The target was human BTB/POZ domain-containing protein 19 (BTBD19).

Target sequence: MEPLGLVVHGKAEPFSAALRSLVNNPRYSDVCFVVGQERQEVFAHRCLLACRCNFFQRLLGTEPGPGVPSPVVLSTVPTEAFLAVLEFLYTNSVKLYRHSVLEVLTAAVEYGLEELRELCLQFVVKVLDVDLVCEALQVAVTFGLGQLQERCVAFIEAHSQEALRTRGFLELSAAALLPLLRSDKLCVDEAELVRAARSWARVGAAVLERPVAEVAAPVVKELRLALLAPAELSALEEQNRQEPLIPVEQIVEAWKCHALRRGDEARGAPCRRRRGTLPREHHRFLDLSFK

Starting binder sequence: SLIVFIRIFAWSHSPERIIAFAWEMAREYAEEGAEIWIRIRGGSPDMLREILEALKELLEKAGLKVEVEIKDGTIYIEARE

Predicted starting complex, target first:
Amino acid sequence: MEPLGLVVHGKAEPFSAALRSLVNNPRYSDVCFVVGQERQEVFAHRCLLACRCNFFQRLLGTEPGPGVPSPVVLSTVPTEAFLAVLEFLYTNSVKLYRHSVLEVLTAAVEYGLEELRELCLQFVVKVLDVDLVCEALQVAVTFGLGQLQERCVAFIEAHSQEALRTRGFLELSAAALLPLLRSDKLCVDEAELVRAARSWARVGAAVLERPVAEVAAPVVKELRLALLAPAELSALEEQNRQEPLIPVEQIVEAWKCHALRRGDEARGAPCRRRRGTLPREHHRFLDLSFK
Amino acid sequence: SLIVFIRIFAWSHSPERIIAFAWEMAREYAEEGAEIWIRIRGGSPDMLREILEALKELLEKAGLKVEVEIKDGTIYIEARE
């Protein structure tokens, strides 16, 4: 009869605390990171990084260089987010905060840390609010995080007016704005949505150093111009002459929808009223999906 | 040897500023024999192509061996002596 063995465990917290004490600790360290725009030095331990993270295994290589170890520069990642990643790698746990979780999530995706990514996603959903949601949407679209994207879009649909007025909305990429403009559930009158899109494009034009019309080009066809009242459409034409945003052909198609009374068949989905908005008199022949 | 990892998100900067930042970082460390890893994520396909071509040209003129790839809306550049 073979002897029976028993796996026994020490207390988890003292073990974790000992490893946490090595985070950013020059004692026994064999790599120094220079992190972010402030070039903050962060000390680390190759064995822990490489065994826990394939990205760091590739980045750091199999052996230290000869002589004094050279630093590894990690541009643009904030020090706080990088320290959170190290704490997770060393202890398999980390405290997450609303102010930094999106940067920790970004780092987790960049470094291929699937478990940390999922933990950050769960936390983001719990702390999601109107002031965070657009930045979270941008991260979700940037990294193809479909579940987070759906939750952010649903949150914005429920808080449309307030969300569209945030700085985060104005800073969205075109790719992140598209899911919002495609949504039938966005509870914003189309005239207000056109104004929001112009504000968005003006900010993008300043940041990207490109004309407003060029910034708006990827998204403008998602604006449902046939839903504008004739006076609103006329005002849009005047605004478009002074500051081009929308191709004149798109405005012409909206006028054709009014003149021919063929809203449902003009361009398909672009004539449907957003379900969260109140109907307007001129919608009776344009929007058959009234609910 | 020195490794420099540069991460840039393109939706919040002009192409000209992205090129300048990445080049300034790369030039500073390339003179020290660094291996340069650059990831630039987001932006339109035309914007990414403009950035890639400019950075590749600058890095090659600096005497570096440059490997480039665009995959899933991300520029990957690895440059070494």

All the structures and outcomes here came from computation, and none was measured in an experiment.

## F to S at position 5

We began on the binder's first strand, where F5 rested against the target's F55 and L74 and made backbone hydrogen bonds with V73 and S75. With serine there, the complex was predicted to form less readily, so the starting design remained our baseline. The variant could not be placed reliably on the target. Serine could still offer the backbone bonds, so the likely cost was the missing ring.

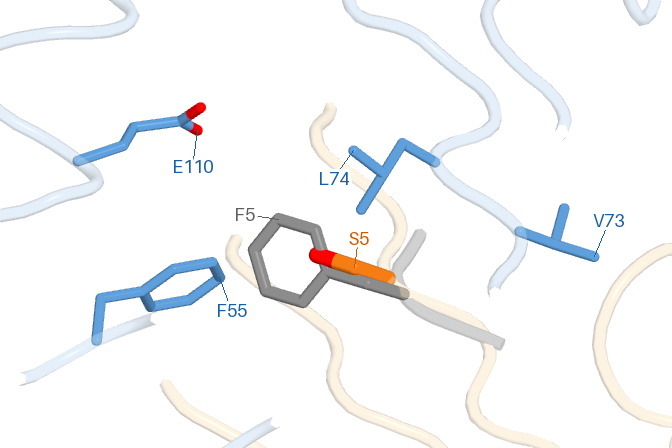
F to S at position 5, with the old side chain gray, the new one orange, and target residues F55, V73, L74 and E110 blue. Throughout, dashed lines are the polar contacts of just the one model drawn; some don't hold up in repeat predictions, and the text doesn't count them.

## F to D at position 9

Further along that strand, F9 lay against the target's helical residues T106 and F143. Mutating it to aspartate strongly disfavored predicted binding, and the baseline stood. No dependable bound structure emerged, but a short, charged side chain was probably a poor partner for a phenyl ring.

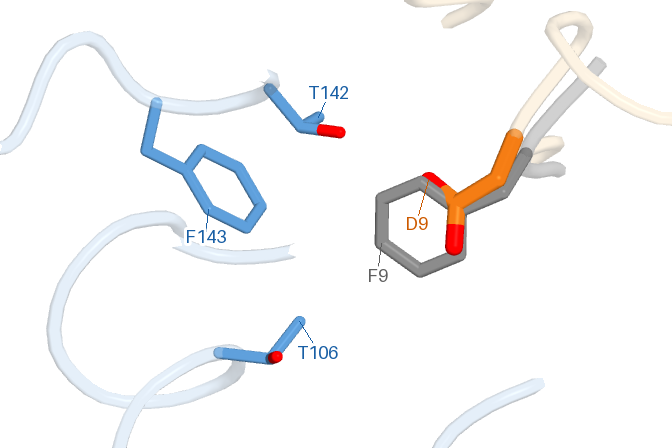
F to D at position 9, beside target residues T106, T142 and F143.

## F to W at position 9

Next, that same phenylalanine on the target's T106 and F143 became tryptophan. Per the model, this probably boosted affinity slightly, and W9 entered the baseline. It kept both partners and also reached the target's T142, suggesting that the broader ring covered more surface. Elsewhere, binder W37 gained contact with target F55, while binder R39 lost its salt bridge to target E110.

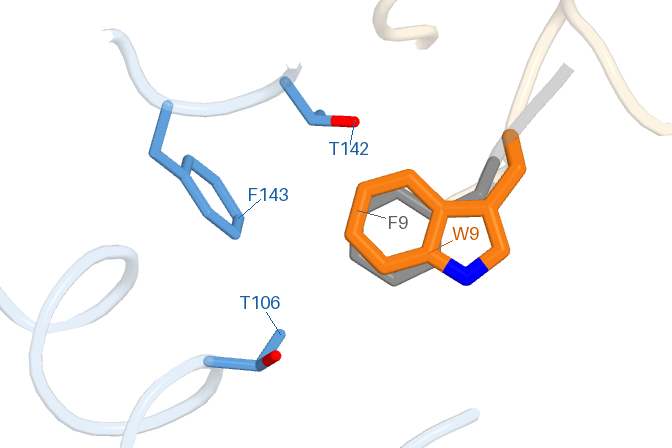
F to W at position 9, beside target residues T106, T142 and F143.

## A to W at position 10, R to F at position 41

This variant put tryptophan at loop residue A10, which only grazed the target's L208, and phenylalanine at second-strand R41, which formed a salt bridge with target E110 and leaned on F143. Expected binding was far weaker than the baseline's, and neither mutation was kept. The model offered no trustworthy complex. Crowding in the loop or the loss of a polar partner for E110 could have been responsible, but we could not separate the two.

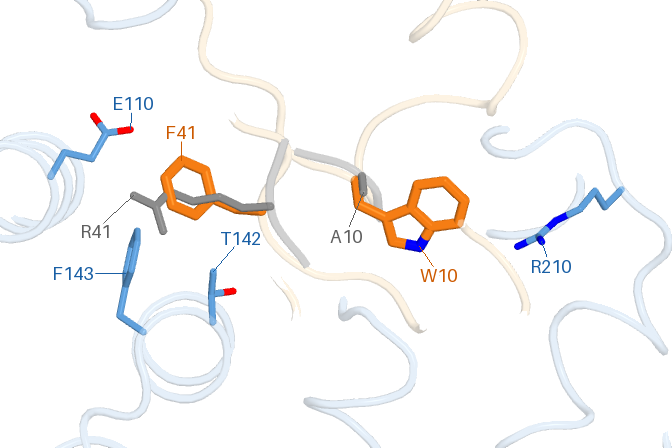
A to W at position 10 and R to F at position 41, with target residues E110, T142, F143 and R210.

## W to V at position 11

In the loop after the first strand, W11 touched the target's Q138 and S173. With valine in its place, the complex was predicted to form much less readily, so W11 stayed. The variant's placement was uncertain, though a short, branched side chain presumably could not span the surface that the indole had covered.

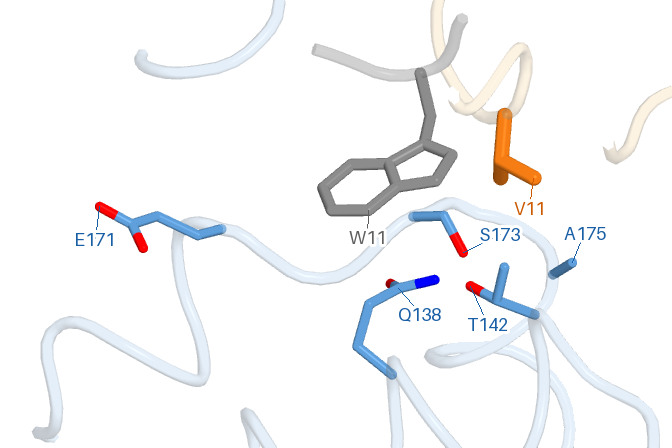
W to V at position 11, among target residues Q138, T142, E171, S173 and A175.

## W to G at position 9

Back at position 9, glycine replaced the tryptophan that covered the target's T106, T142 and F143. This heavily disfavored modelled binding, and W9 was retained. No convincing bound arrangement was found. Glycine removed the side chain and may also have loosened the strand. Taken with aspartate, it suggested that this position needed a large, mostly nonpolar group.

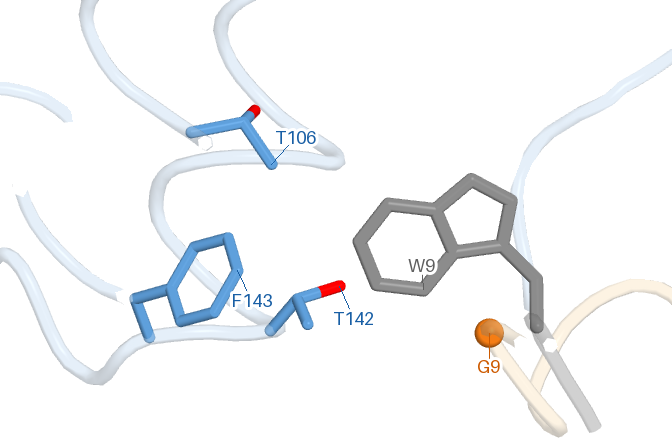
W to G at position 9, beside target residues T106, T142 and F143.

## S to K at position 12, R to Y at position 41

Here lysine replaced loop residue S12, which just brushed the target's V207, and tyrosine replaced R41, the partner of target E110 and F143. Per the model, the pair probably raised affinity by a large margin, and both were carried forward.

K12 still hardly met V207. Y41 hydrogen-bonded to E110 and lay against E110, T142 and F143, and binder F5 also gained contact with E110. Tyrosine plausibly suited this mixed surface by offering a ring plus a hydroxyl, which phenylalanine lacked. But neither ring was tried alone, so we could not assign the credit to one mutation.

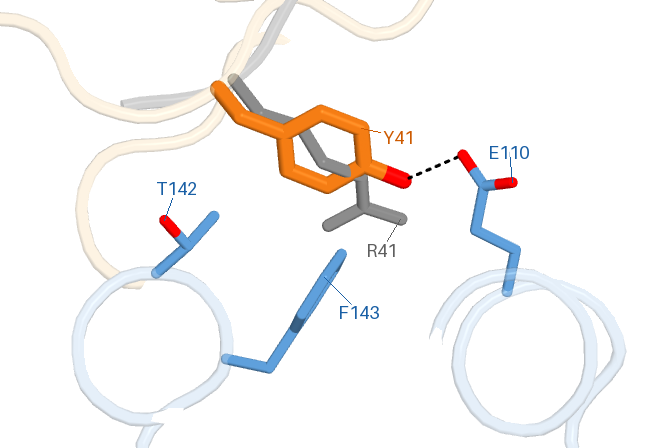
R to Y at position 41, with target residues E110, T142 and F143.

## E to G at position 78

On the fourth strand, E78 made a salt bridge with the target's R58. For the glycine variant, expected binding was on par with the baseline's, and E78 stayed. G78 had no lasting contact with the target. Binder W37 lost its contacts with target F55 and R58, while binder I3 gained a backbone hydrogen bond to target P71. The salt bridge may have been worth little, or the shifts may have balanced out.

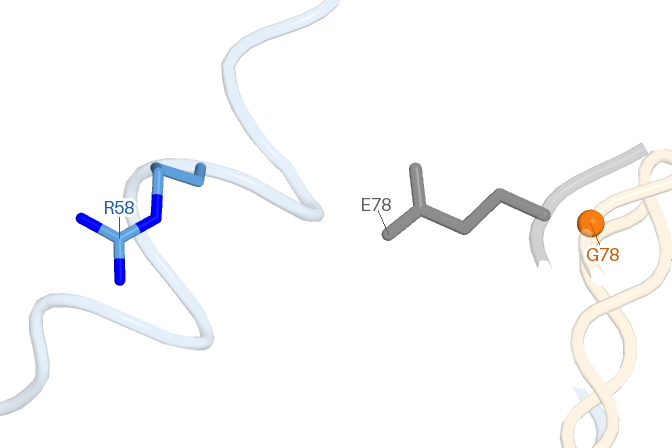
E to G at position 78, with target residue R58.

## A to Y at position 34

Loop residue A34 had no consistent partner on the target. With tyrosine there, the complex was predicted to form more readily, and this became the baseline. Y34 hydrogen-bonded to the backbone of target P71 and settled against V73, while binder L2 shifted from target P71 to S70. The longer side chain apparently bridged a gap that alanine could not.

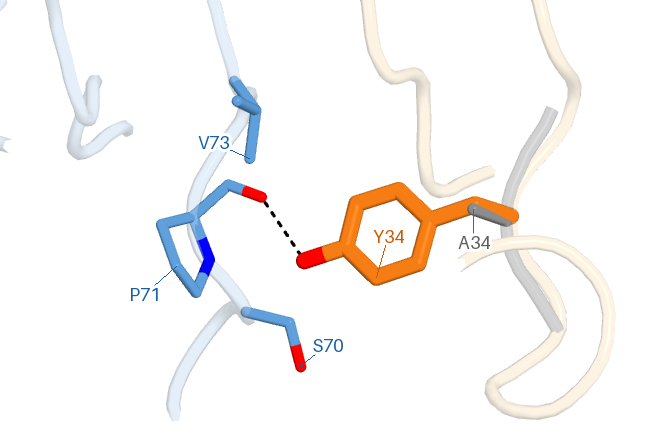
A to Y at position 34, near target residues S70, P71 and V73.

## Y to W at position 29

On the first helix, Y29 hydrogen-bonded to the target's R39 and touched its V73. Mutation to tryptophan had a roughly neutral influence on predicted binding and was not adopted. W29 kept the V73 contact without the hydrogen bond. Either ring seemed able to supply the packing, although contacts also changed elsewhere.

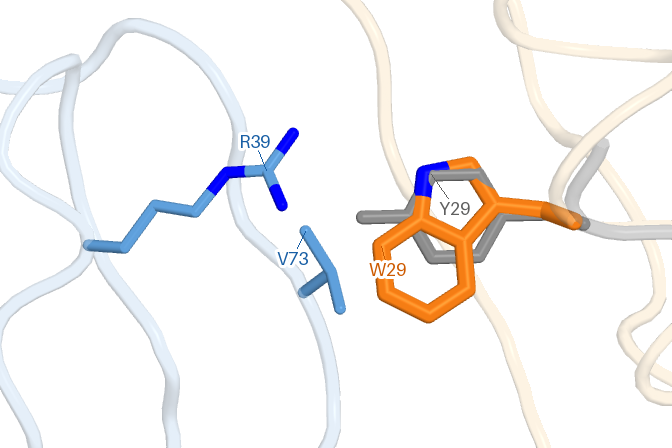
Y to W at position 29, with target residues R39 and V73.

## L to T at position 2

Near the binder's amino terminus, threonine replaced L2, which sat against the target's S70. Per the model, this probably boosted affinity, and T2 joined the baseline. It touched both S70 and V72, and binder Y34 now reached S70 too. The smaller side chain may have let both binder residues fit more closely along the target.

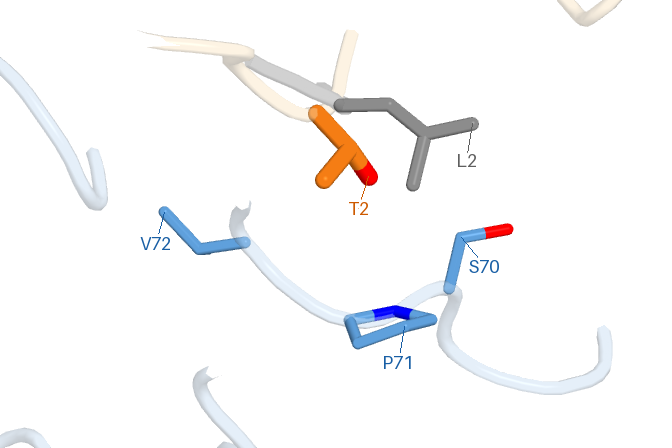
L to T at position 2, near target residues S70, P71 and V72.

## S to L at position 14

Loop residue S14 contacted the target's L208 and E209, with a hydrogen bond to the latter. For the leucine variant, expected binding about matched the baseline's, so serine remained. L14 lay against target R210 instead, perhaps trading one modest interaction for another.

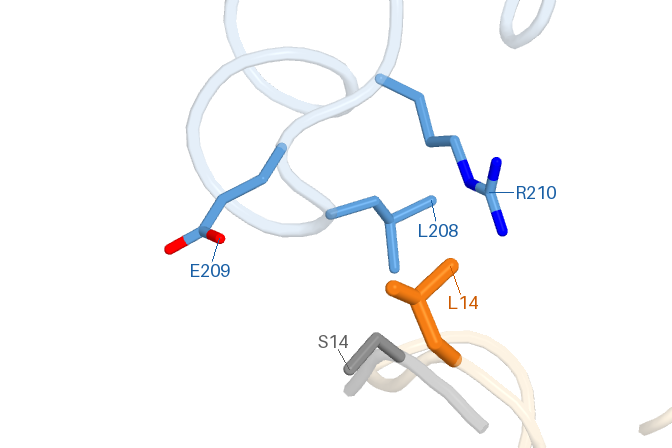
S to L at position 14, with target residues L208, E209 and R210.

## R to N at position 7

On the first strand, R7 hydrogen-bonded to the target's S75 and T76 and formed a salt bridge with E110. With asparagine there, the complex was predicted to form far less readily, and R7 was kept. Yet N7 hydrogen-bonded to S75, T76 and E110. Those neutral bonds apparently could not replace the charge pairing. Losses elsewhere may have added to the cost: binder F5 no longer touched target E110, and binder S14 lost its contact with target L208 and its hydrogen bond to E209.

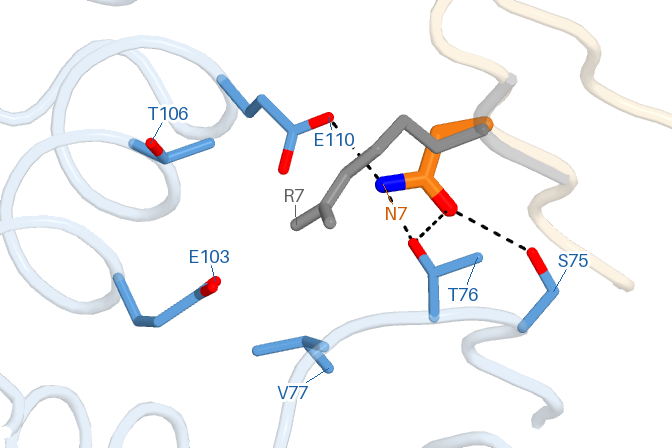
R to N at position 7, among target residues including S75, T76, E103 and E110.

## E to W at position 78

Tryptophan then replaced E78, the salt-bridge partner of the target's R58. Its influence on computed binding was about neutral, and the baseline was unchanged. W78 found no stable partner, though binder M25 gained contact with target S75. Since glycine had fared similarly, this position probably contributed little.

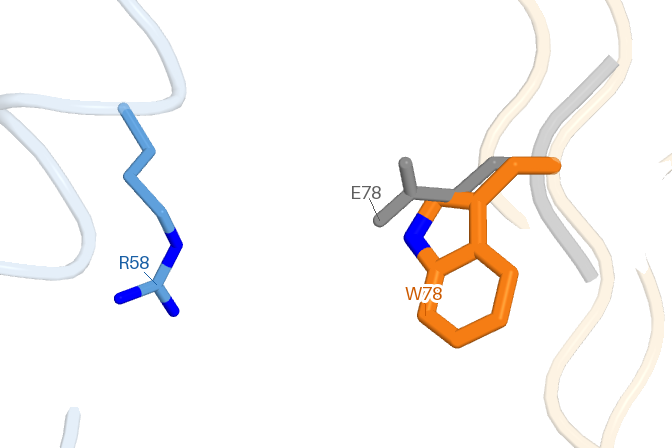
E to W at position 78, with target residue R58.

## What the predictions favored

The best design carried T2, W9, K12, Y34 and Y41, and its predicted binding was far better than the starting binder's.

Its sequence: STIVFIRIWAWKHSPERIIAFAWEMAREYAEEGYEIWIRIYGGSPDMLREILEALKELLEKAGLKVEVEIKDGTIYIEARE

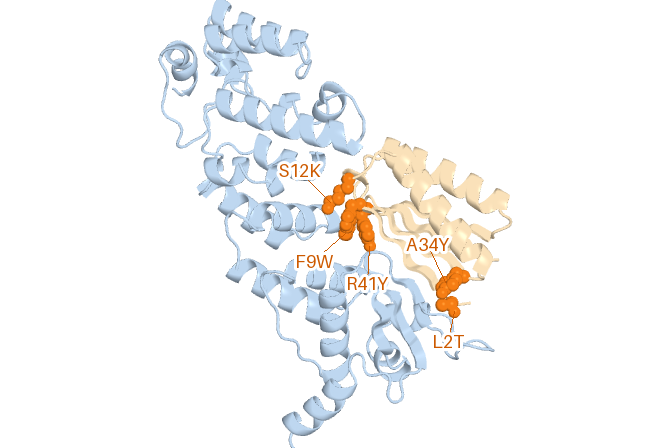
The whole final complex, with the target pale blue, the binder pale orange and the side chains that differ from the start as orange spheres.

So what did this target want? The predictions favored a binder strand paired through its backbone with target V73 and S75, presenting phenylalanine at position 5, arginine at 7 for target E110, and a large aromatic at 9 for target T106 and F143. Tryptophan at 11 extended that coverage to target Q138 and S173.

Around this core, they favored threonine at 2 and tyrosine at 34 beside the target's S70 to V73 stretch, and tyrosine at 41 against E110 and F143, tested only alongside lysine at 12. Binder positions 14, 29 and 78 tolerated the substitutions tried. The predictions argued against combining tryptophan at 10 with phenylalanine at 41, exchanging the charge at 7 for a short neutral amide, or replacing the rings at 5, 9 and 11 with small side chains.